The target is a DUF433 domain-containing protein from an Acidobacteriota bacterium.

Target sequence: MAVAATSYEHIAIDENGVPQIVGANTKVVEVVVHMRASGISAEQLAVELPHLTPAQIHSAMAYYWDHKDELDADVARRREYAERMRREMGQPPIVGKLRQQGLI

Starting antibody Fv, with each chain numbered sequentially: VH: EVQLVESGGGLVQPGRSLKLSCLASGSIFEELIMKWIRQAPGKGLEWVASIYGSGGSTYYADTVKGRFTISRDNARNTLYLQMTSLRSEDTALYYCAAGPFVDPYRGLDFWGPGTVVTVSS VL: EIVLTQSPTTMAASPGEKVTLNCLASSSVSLMTWYQQKSGASPKLWIYGTSNLASGVPNRFSGSGSGTSYSLAISSMEAEDVATYYCLHHPFFGPVTFGAGTKLELK

A model of the two together, with the target as the first chain:
């Protein structure tokens, strides 16, 4: 849900301060992750994510490059969270027991 | 701890409909790309459908396209599979599976135990 | 469309033997993922990015390959390694493709 407009067509900031593509329920960082991981063009990504237009994707990428440090830090925080999810899923029962006992 | 739990399976006649649910807990649901994977008795794994955290992008296997609809309710941490025009070939154990969207090439880290769908006369 | 052909379909190995499972792609792919599924259980992510072990996977497992030919190896078979192993091509977009699986049994 958009809260504040930006100078970028199609890009607004939501109530949590997260850049979003207006009307698409898609975070700018979602586009960034796809584009950077795969190296495909905005046109190819629009075929794969048909709820997005090339204009929306290009605007998201323009926003990203102008706010690169901030958005790279956001992606890094999300990756750290992903790694925590993986550790907690695979943790053995002994780890949970040690936490209950305050040993770790 | 991330947990996925499927429900809604059962015995249905061909041509009927069934809606599967998958409740996710222990995570921020919007961080997950989610998929339905099925396994017919004695057979291998078959991808059915995928949905991104945004809910806007969906993909379907050719064998289910036009008959199945994947959706998600991020507020309720729930993934759905609406199945219509069911055929005997849709008989399988249906898994809910997920991976973080930030690691798109890593694969599906989280799996539920599955829910059984049997399509029989 | 990528087709993954796993070989052998079934393999038996004694404790301590080296095991190699193969996955052949119909055209060149950049990465391969492997899942382990024990009888009666959900699949588990086992090897990703061709050679990286998922969390909790014993070091006796390894993954390798490039182009069309990929493999999963076990340096010394253990009873707990009895399972079916699936290779998977997981493109960022579009269809996910599983191989038919190799069933690994204890001899």
């Amino acid at each position: 849900m958009a809260v504040a407009a930006t100078s970028y067509e199609h890009i607004a900031i939501d109530e949590n301060g997260v850049p979003q593509i207006v009307g698409a329920n898609t975070k700018v960082v979602e586009v960034v992750v796809h584009m950077r991981a795969s190296g495909i063009s905005a046109e190819q990504l629009a075929v794969e994510l048909p709820h997005l237009t090339p204009a929306q994707i290009h605007s998201a990428m323009a926003y990203y490059w102008d706010h690169k440090d901030e958005l790279d830090a956001d992606v890094a925080r999300r990756r750290e969270y992903a790694e925590r999810m993986r550790r907690e899923m695979g943790q053995p029962p002994i780890v949970g027991k040690l936490r209950q006992q305050g040993l770790i | 701890e991330v947990q996925l739990v499927e429900s809604g399976g059962g015995l249905v006649q061909p041509g009927r409909s069934l809606k599967l649910s998958c409740l996710a807990s222990g995570s921020i649901f919007e961080e997950l790309i989610m998929k339905w994977i099925r396994q017919a008795p004695g057979k291998g794994l078959e991808w059915v459908a995928s949905i991104y955290g945004s809910g806007g992008s969906t993909y379907y296997a050719d064998t289910v396209k036009g008959r199945f609809t994947i959706s998600r309710d991020n507020a309720r941490n729930t993934l759905y599979l609406q199945m219509t025009s069911l055929r005997s070939e849709d008989t399988a154990l249906y898994y809910c599976a997920a991976g973080p969207f930030v690691d798109p090439y890593r694969g599906l880290d989280f799996w539920g135990p599955g829910t059984v769908v049997t399509v029989s006369s | 469309e990528i087709v993954l052909t796993q070989s052998p379909t079934t393999m038996a190995a004694s404790p301590g033997e080296k095991v190699t499972l193969n996955c052949l792609a119909s055209s060149s792919v950049s990465l391969m993922t492997w899942y382990q599924q024990k009888s009666g259980a959900s699949p588990k992510l086992w090897i990703y990015g061709t050679s990286n072990l998922a969390s909790g996977v014993p070091n006796r497992f390894s993954g390798s390959g490039s182009g069309t030919s990929y493999s999963l190896a076990i340096s010394s078979m253990e009873a707990e390694d009895v399972a079916t192993y699936y290779c998977l091509h997981h493109p960022f977009f579009g269809p996910v493709t599983f191989g038919a699986g190799t069933k690994l049994e204890l001899k």

The structures and binding effects described here, however plausible, were computed and not measured.

In the first trial, the binder was altered by heavy-chain Ile28Thr, and its predicted grip stayed about the same. Ile28, in CDR-H1, had packed against target Tyr81 and hydrogen-bonded to it through the backbone, whereas the smaller threonine only grazed it. That contact appeared dispensable, and the starting design remained the incumbent.

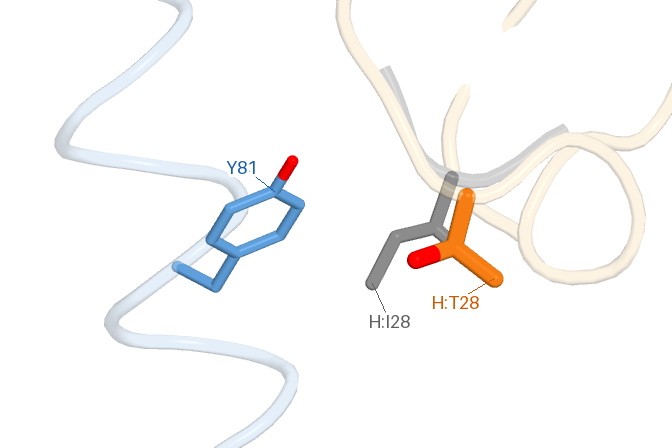
Heavy-chain Ile28Thr beside target Tyr81, with the old side chain gray, the new one orange and target residues blue. Only one of the repeated predictions is pictured each time, with dashes for its possible hydrogen bonds; the description keeps to bonds found in a majority of the models.

Heavy-chain Asp109Leu sent predicted binding far below the incumbent's. Asp109, in CDR-H3, had formed a salt bridge with target Arg86, which leucine cannot do. The variant could not be placed on the target with confidence, so the missing charge was only a likely cause.

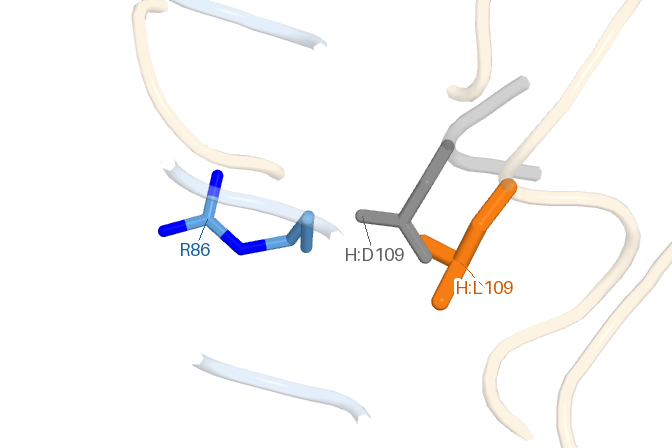
Heavy-chain Asp109Leu with target Arg86.

According to the model, heavy-chain Gly26Trp left binding essentially unaffected. The CDR-H1 glycine had hardly reached target Tyr81, while tryptophan lay against both Tyr81 and Met85. There was room for a large ring, but the added contact earned it no place in the incumbent.

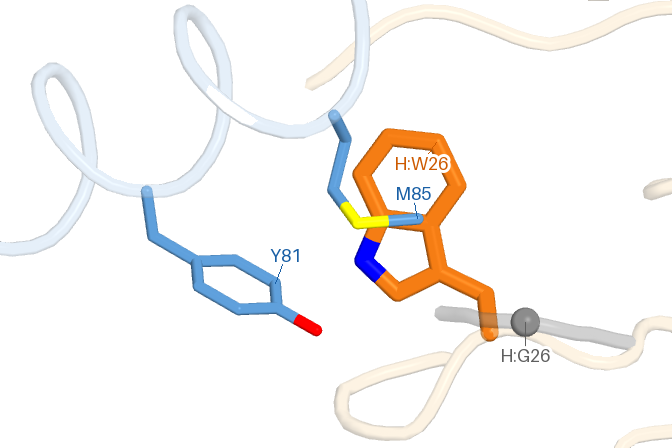
Heavy-chain Gly26Trp with target Tyr81 and Met85.

With heavy-chain Asp109Trp, predicted binding went down. Tryptophan packed against target Ala82, Glu83 and Arg86 but gave up the salt bridge to Arg86. The bridges from heavy-chain Glu30 to target Lys27 and heavy-chain Asp103 to target Arg79 also disappeared. Together with the leucine result, this suggested that bulk could not replace the negative charge.

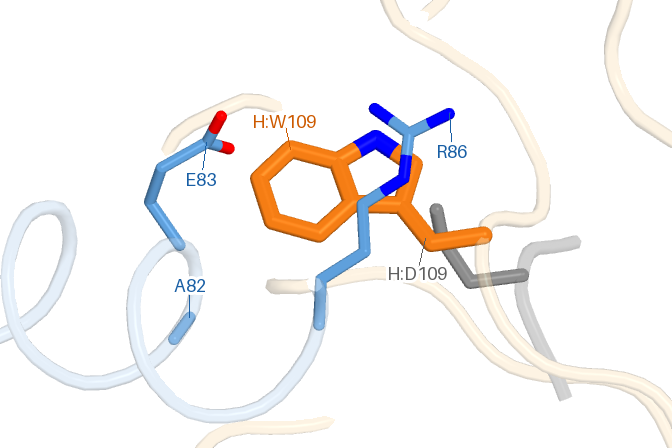
Heavy-chain Asp109Trp with target Ala82, Glu83 and Arg86.

The binder bearing heavy-chain Pro104Gly and Arg106His was predicted to underperform the incumbent. In CDR-H3, Pro104 had rested on target Val33, and Arg106 had paired with target Glu83 while lying against Arg86. Neither replacement held a steady contact. Glycine may also have made the loop more flexible, but the two effects could not be separated.

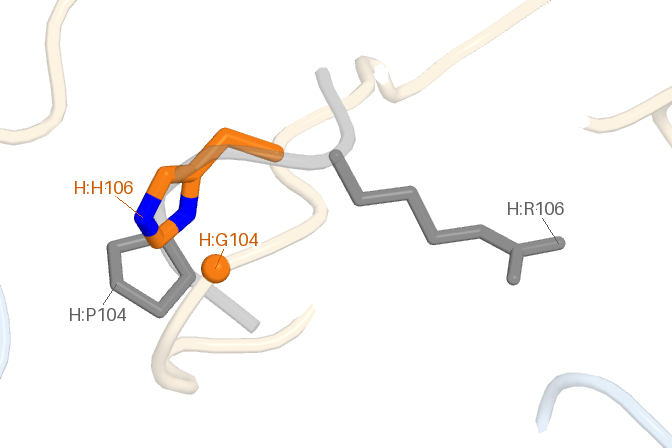
Heavy-chain Pro104Gly and Arg106His, with the old binder laid onto the new pose and no target residue close enough to draw.

The binder was next altered by heavy-chain Ser27Glu and Val102Leu, and its modelled grip loosened greatly. Ser27 had only brushed target Tyr81 and Met85. Val102 had packed against target Arg78 and Arg79, with a backbone hydrogen bond to the latter. A longer leucine might have crowded that site, but no reliable pose emerged and neither substitution was tested alone.

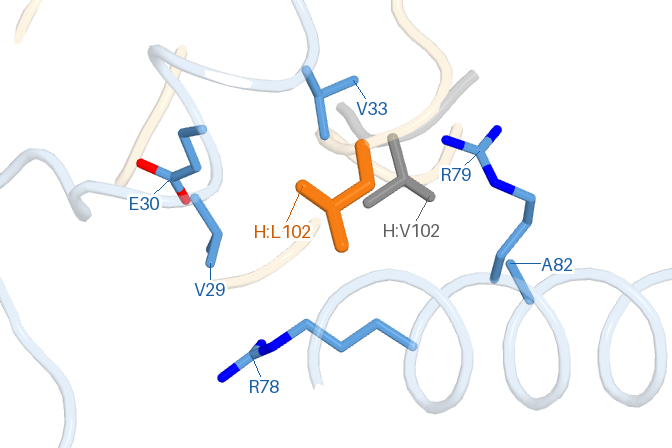
Heavy-chain Val102Leu among target Val29, Glu30, Val33, Arg78, Arg79 and Ala82.

Heavy-chain Arg106Asp put predicted binding below the incumbent's. The charge reversal replaced an unfavorable approach to target Arg86 with a salt bridge, but sacrificed the pairing with target Glu83. Heavy-chain Glu30 also lost its bridge to target Lys27. With heavy-chain Asp103 and Asp109 already serving Arg86, another acid may have offered too little to offset those losses.

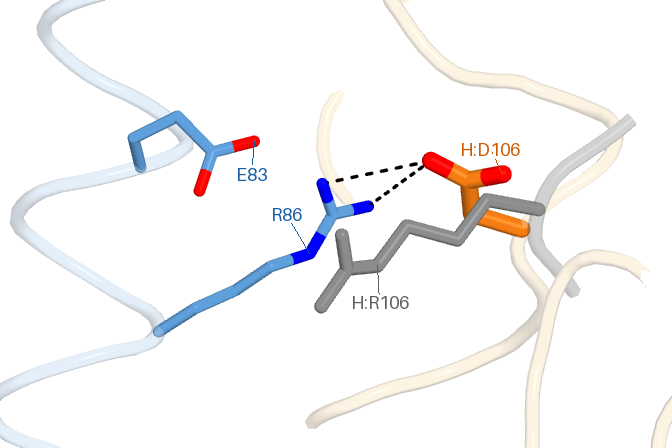
Heavy-chain Arg106Asp with target Glu83 and Arg86.

In the model, heavy-chain Phe110Tyr made little difference to binding. Phenylalanine had covered target Met85 and Met89, while tyrosine kept only Met89. The bridge from heavy-chain Arg106 to target Glu83 vanished too, which cautioned against treating it as essential. The extra hydroxyl was tolerated but not adopted.

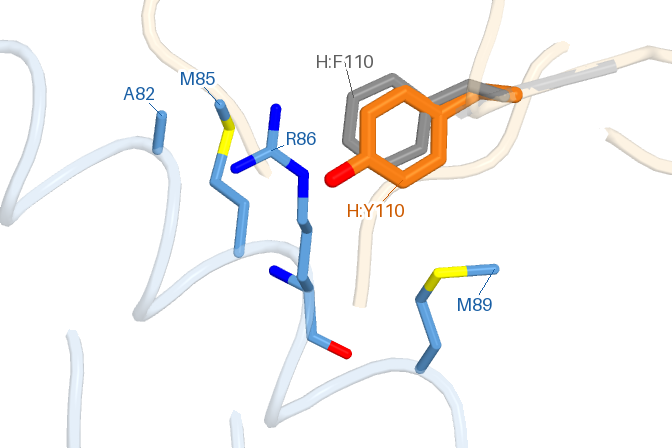
Heavy-chain Phe110Tyr with target Ala82, Met85, Arg86 and Met89.

With light-chain Phe93Tyr, predicted binding stayed about where it was. This CDR-L3 ring had packed against target His34, Ile40, Leu45 and Glu48. Tyrosine retained His34 and exchanged the others for Leu49. Either aromatic seemed to suit this largely hydrophobic patch, and phenylalanine stayed.

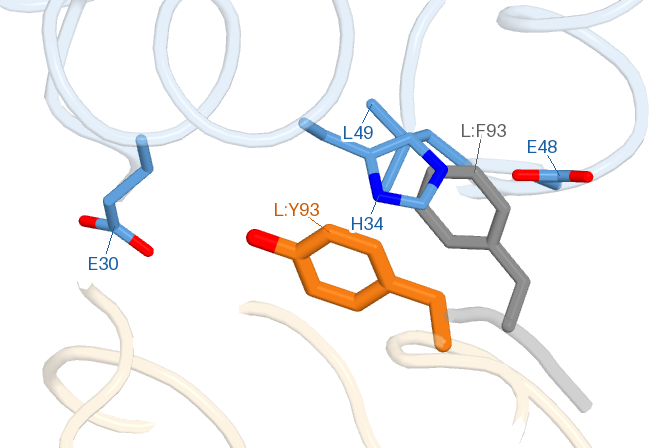
Light-chain Phe93Tyr with target Glu30, His34, Glu48 and Leu49, the old binder laid onto the new pose.

The binder bearing heavy-chain Ser54Asp fell short of the incumbent in predicted binding. Ser54, in CDR-H2, had sat against target Asn25 and made a backbone hydrogen bond to it, but aspartate scarcely reached that residue. A small, neutral side chain probably fitted more easily against this target loop.

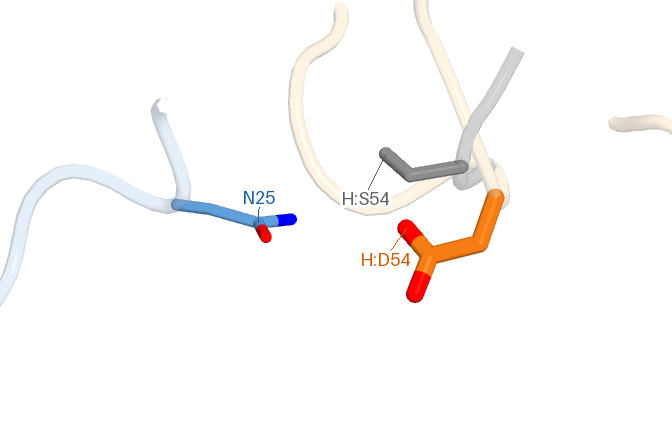
Heavy-chain Ser54Asp with target Asn25, the old binder laid onto the new pose.

The binder was then altered by heavy-chain Pro100Phe, and its predicted grip tightened. The CDR-H3 proline had touched target Ala82, Met85 and Arg86. Phenylalanine kept Ala82 and Met85 and reached Tyr81 in place of Arg86, plausibly covering the nonpolar face of that helix more fully. Heavy-chain Asp109 also gained contact with target Met89. This design became the incumbent.

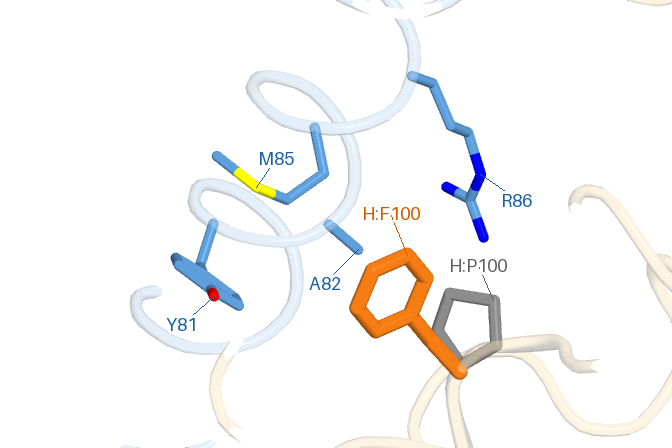
Heavy-chain Pro100Phe with target Tyr81, Ala82, Met85 and Arg86.

Heavy-chain Asp103Gly with Asp109Gly left predicted binding far below the new incumbent's. Asp103 had formed salt bridges with target Arg79 and Arg86, and Asp109 with Arg86. Without them the model found no dependable pose. The loss was consistent with these arginines needing acidic partners, although it did not isolate Asp103 or exclude an effect of glycine on loop shape.

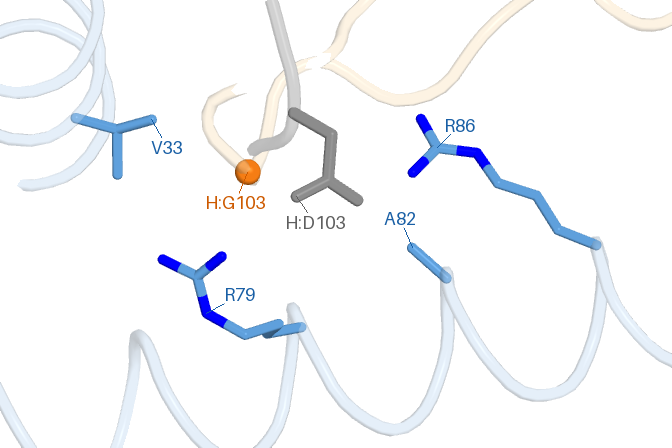
Heavy-chain Asp103Gly with target Val33, Arg79, Ala82 and Arg86.

According to the model, heavy-chain Glu31Lys decreased binding sharply. The CDR-H1 glutamate had packed against target Arg78 and Tyr81 and formed a salt bridge with Arg78. Lysine kept only the Tyr81 contact. Turning an attraction to the arginine into a repulsion was the likely cause.

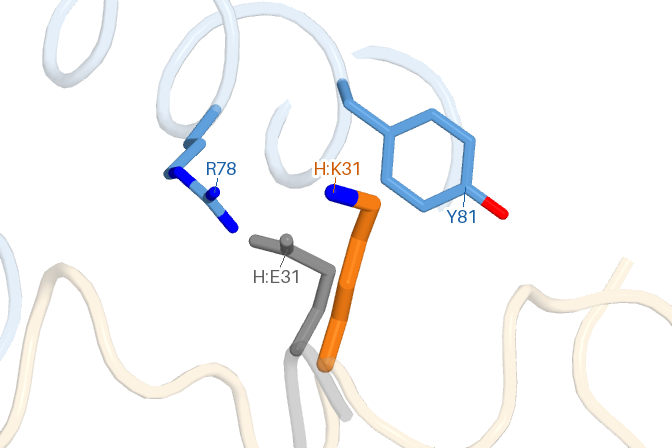
Heavy-chain Glu31Lys with target Arg78 and Tyr81.

With heavy-chain Ser57His and Phe101Thr together, predicted binding dropped. In CDR-H2, histidine traded the serine's hydrogen bond to target His51 for one to the backbone of target Ala24, and packed against both residues. In CDR-H3, Phe101 had lain on target Val29, Glu30 and Arg78, whereas threonine only skimmed Glu30 and Val33. Losing the ring was a plausible cost, but the substitutions were not separated.

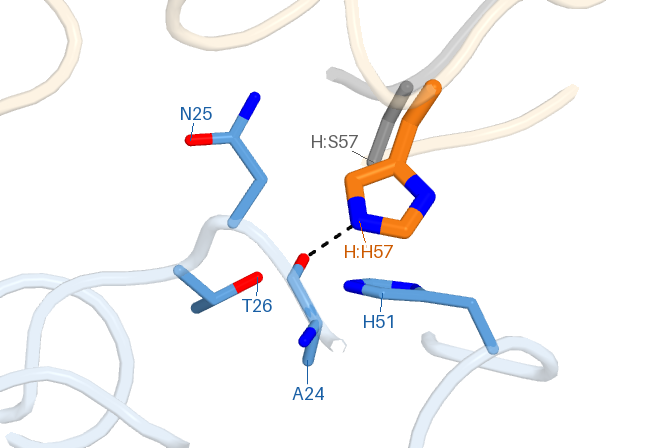
Heavy-chain Ser57His with target Ala24, Asn25, Thr26 and His51, the old binder laid onto the new pose.

The binder bearing heavy-chain Ile33Gln was predicted to outperform the incumbent, and replaced it. Neither residue at this CDR-H1 position touched the target steadily, so direct contact did not explain the gain. Heavy-chain Tyr52 acquired a hydrogen bond to the backbone of target Glu30 and packing against target Leu49, while light-chain Phe92 left target His34. Glutamine may have acted by repositioning its neighbors.

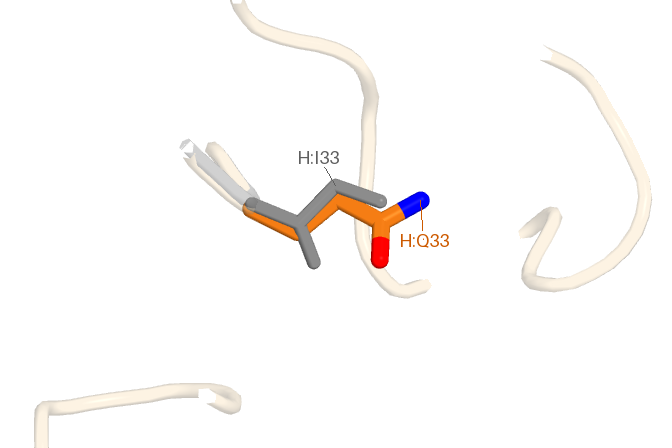
Heavy-chain Ile33Gln, with no target residue close enough to draw.

The binder was altered by heavy-chain Tyr105Val and light-chain Gly94Leu, and its predicted grip was largely unchanged. Valine lost the tyrosine's packing against target Ala37, while leucine just reached target Glu48, where glycine had made no steady contact. Unless the two effects offset each other, the tyrosine ring contributed little. Neither substitution was kept.

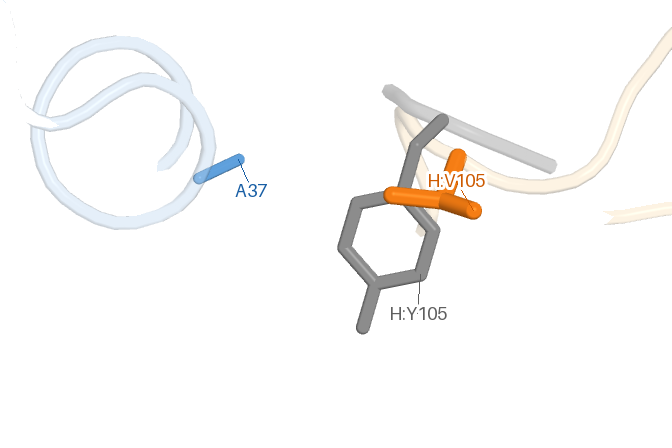
Heavy-chain Tyr105Val with target Ala37.

Heavy-chain Glu31Phe with Ser57Leu brought predicted binding down relative to the incumbent. Phenylalanine still packed against target Arg78 and Tyr81 but could not form the salt bridge. Leucine lay against target Leu49 and His51 but lost the hydrogen bond to His51. Packing apparently did not make up for the polar interactions, though the cost could not be assigned to either position.

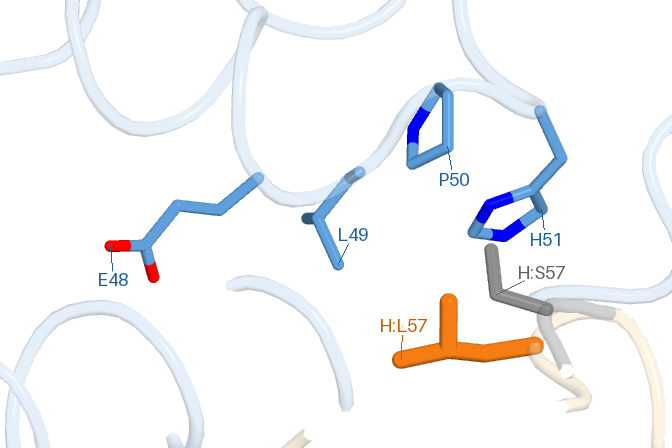
Heavy-chain Ser57Leu with target Glu48, Leu49, Pro50 and His51.

According to the model, heavy-chain Glu30Asp with Tyr105Leu increased binding. In the incumbent, Glu30 had made only marginal contact with target Lys27, and the shorter aspartate formed a salt bridge to it. Leucine barely met target Ala37, on which tyrosine had packed, and heavy-chain Ser57 gained a backbone hydrogen bond to target His51. The bridge was a plausible source of the gain, but neither substitution was isolated. Both were carried forward.

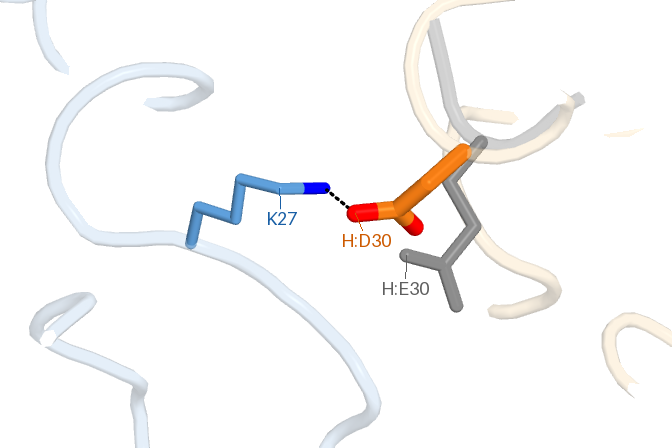
Heavy-chain Glu30Asp with target Lys27.

The best design overall thus combined heavy-chain Glu30Asp, Ile33Gln, Pro100Phe and Tyr105Leu with the original light chain. It was predicted to bind far better than the start, and its interface was modelled with confidence.

Final sequence: VH: EVQLVESGGGLVQPGRSLKLSCLASGSIFDELQMKWIRQAPGKGLEWVASIYGSGGSTYYADTVKGRFTISRDNARNTLYLQMTSLRSEDTALYYCAAGFFVDPLRGLDFWGPGTVVTVSS VL: EIVLTQSPTTMAASPGEKVTLNCLASSSVSLMTWYQQKSGASPKLWIYGTSNLASGVPNRFSGSGSGTSYSLAISSMEAEDVATYYCLHHPFFGPVTFGAGTKLELK

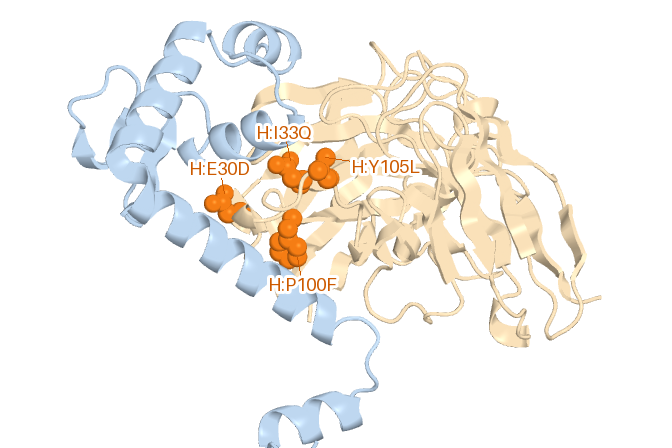
The final complex, with the target pale blue, the binder pale orange and side chains that differ from the start as orange spheres.

Above all, the predictions favored acidic partners for the target's basic residues: heavy-chain Glu31 for Arg78, Asp103 for Arg79 and Arg86, Asp109 for Arg86 and, less certainly, Asp30 for Lys27. They also favored heavy-chain Phe100 against target Tyr81, Ala82 and Met85, and glutamine at heavy-chain position 33 despite its lack of direct contact. Either phenylalanine or tyrosine served at heavy-chain position 110 near target Met89 and at light-chain position 93 near target His34. Small, polar heavy-chain Ser54 and Ser57 suited the target loops at Asn25 and His51. Heavy-chain Phe101, Val102 and Pro104 looked worth keeping, on the weaker evidence of paired substitutions.

The predictions disfavored removing or reversing the charges facing the target's arginines, and adding acids at heavy-chain positions 54 or 106. Extra bulk at the edge of the interface, as at heavy-chain position 26, brought no expected gain.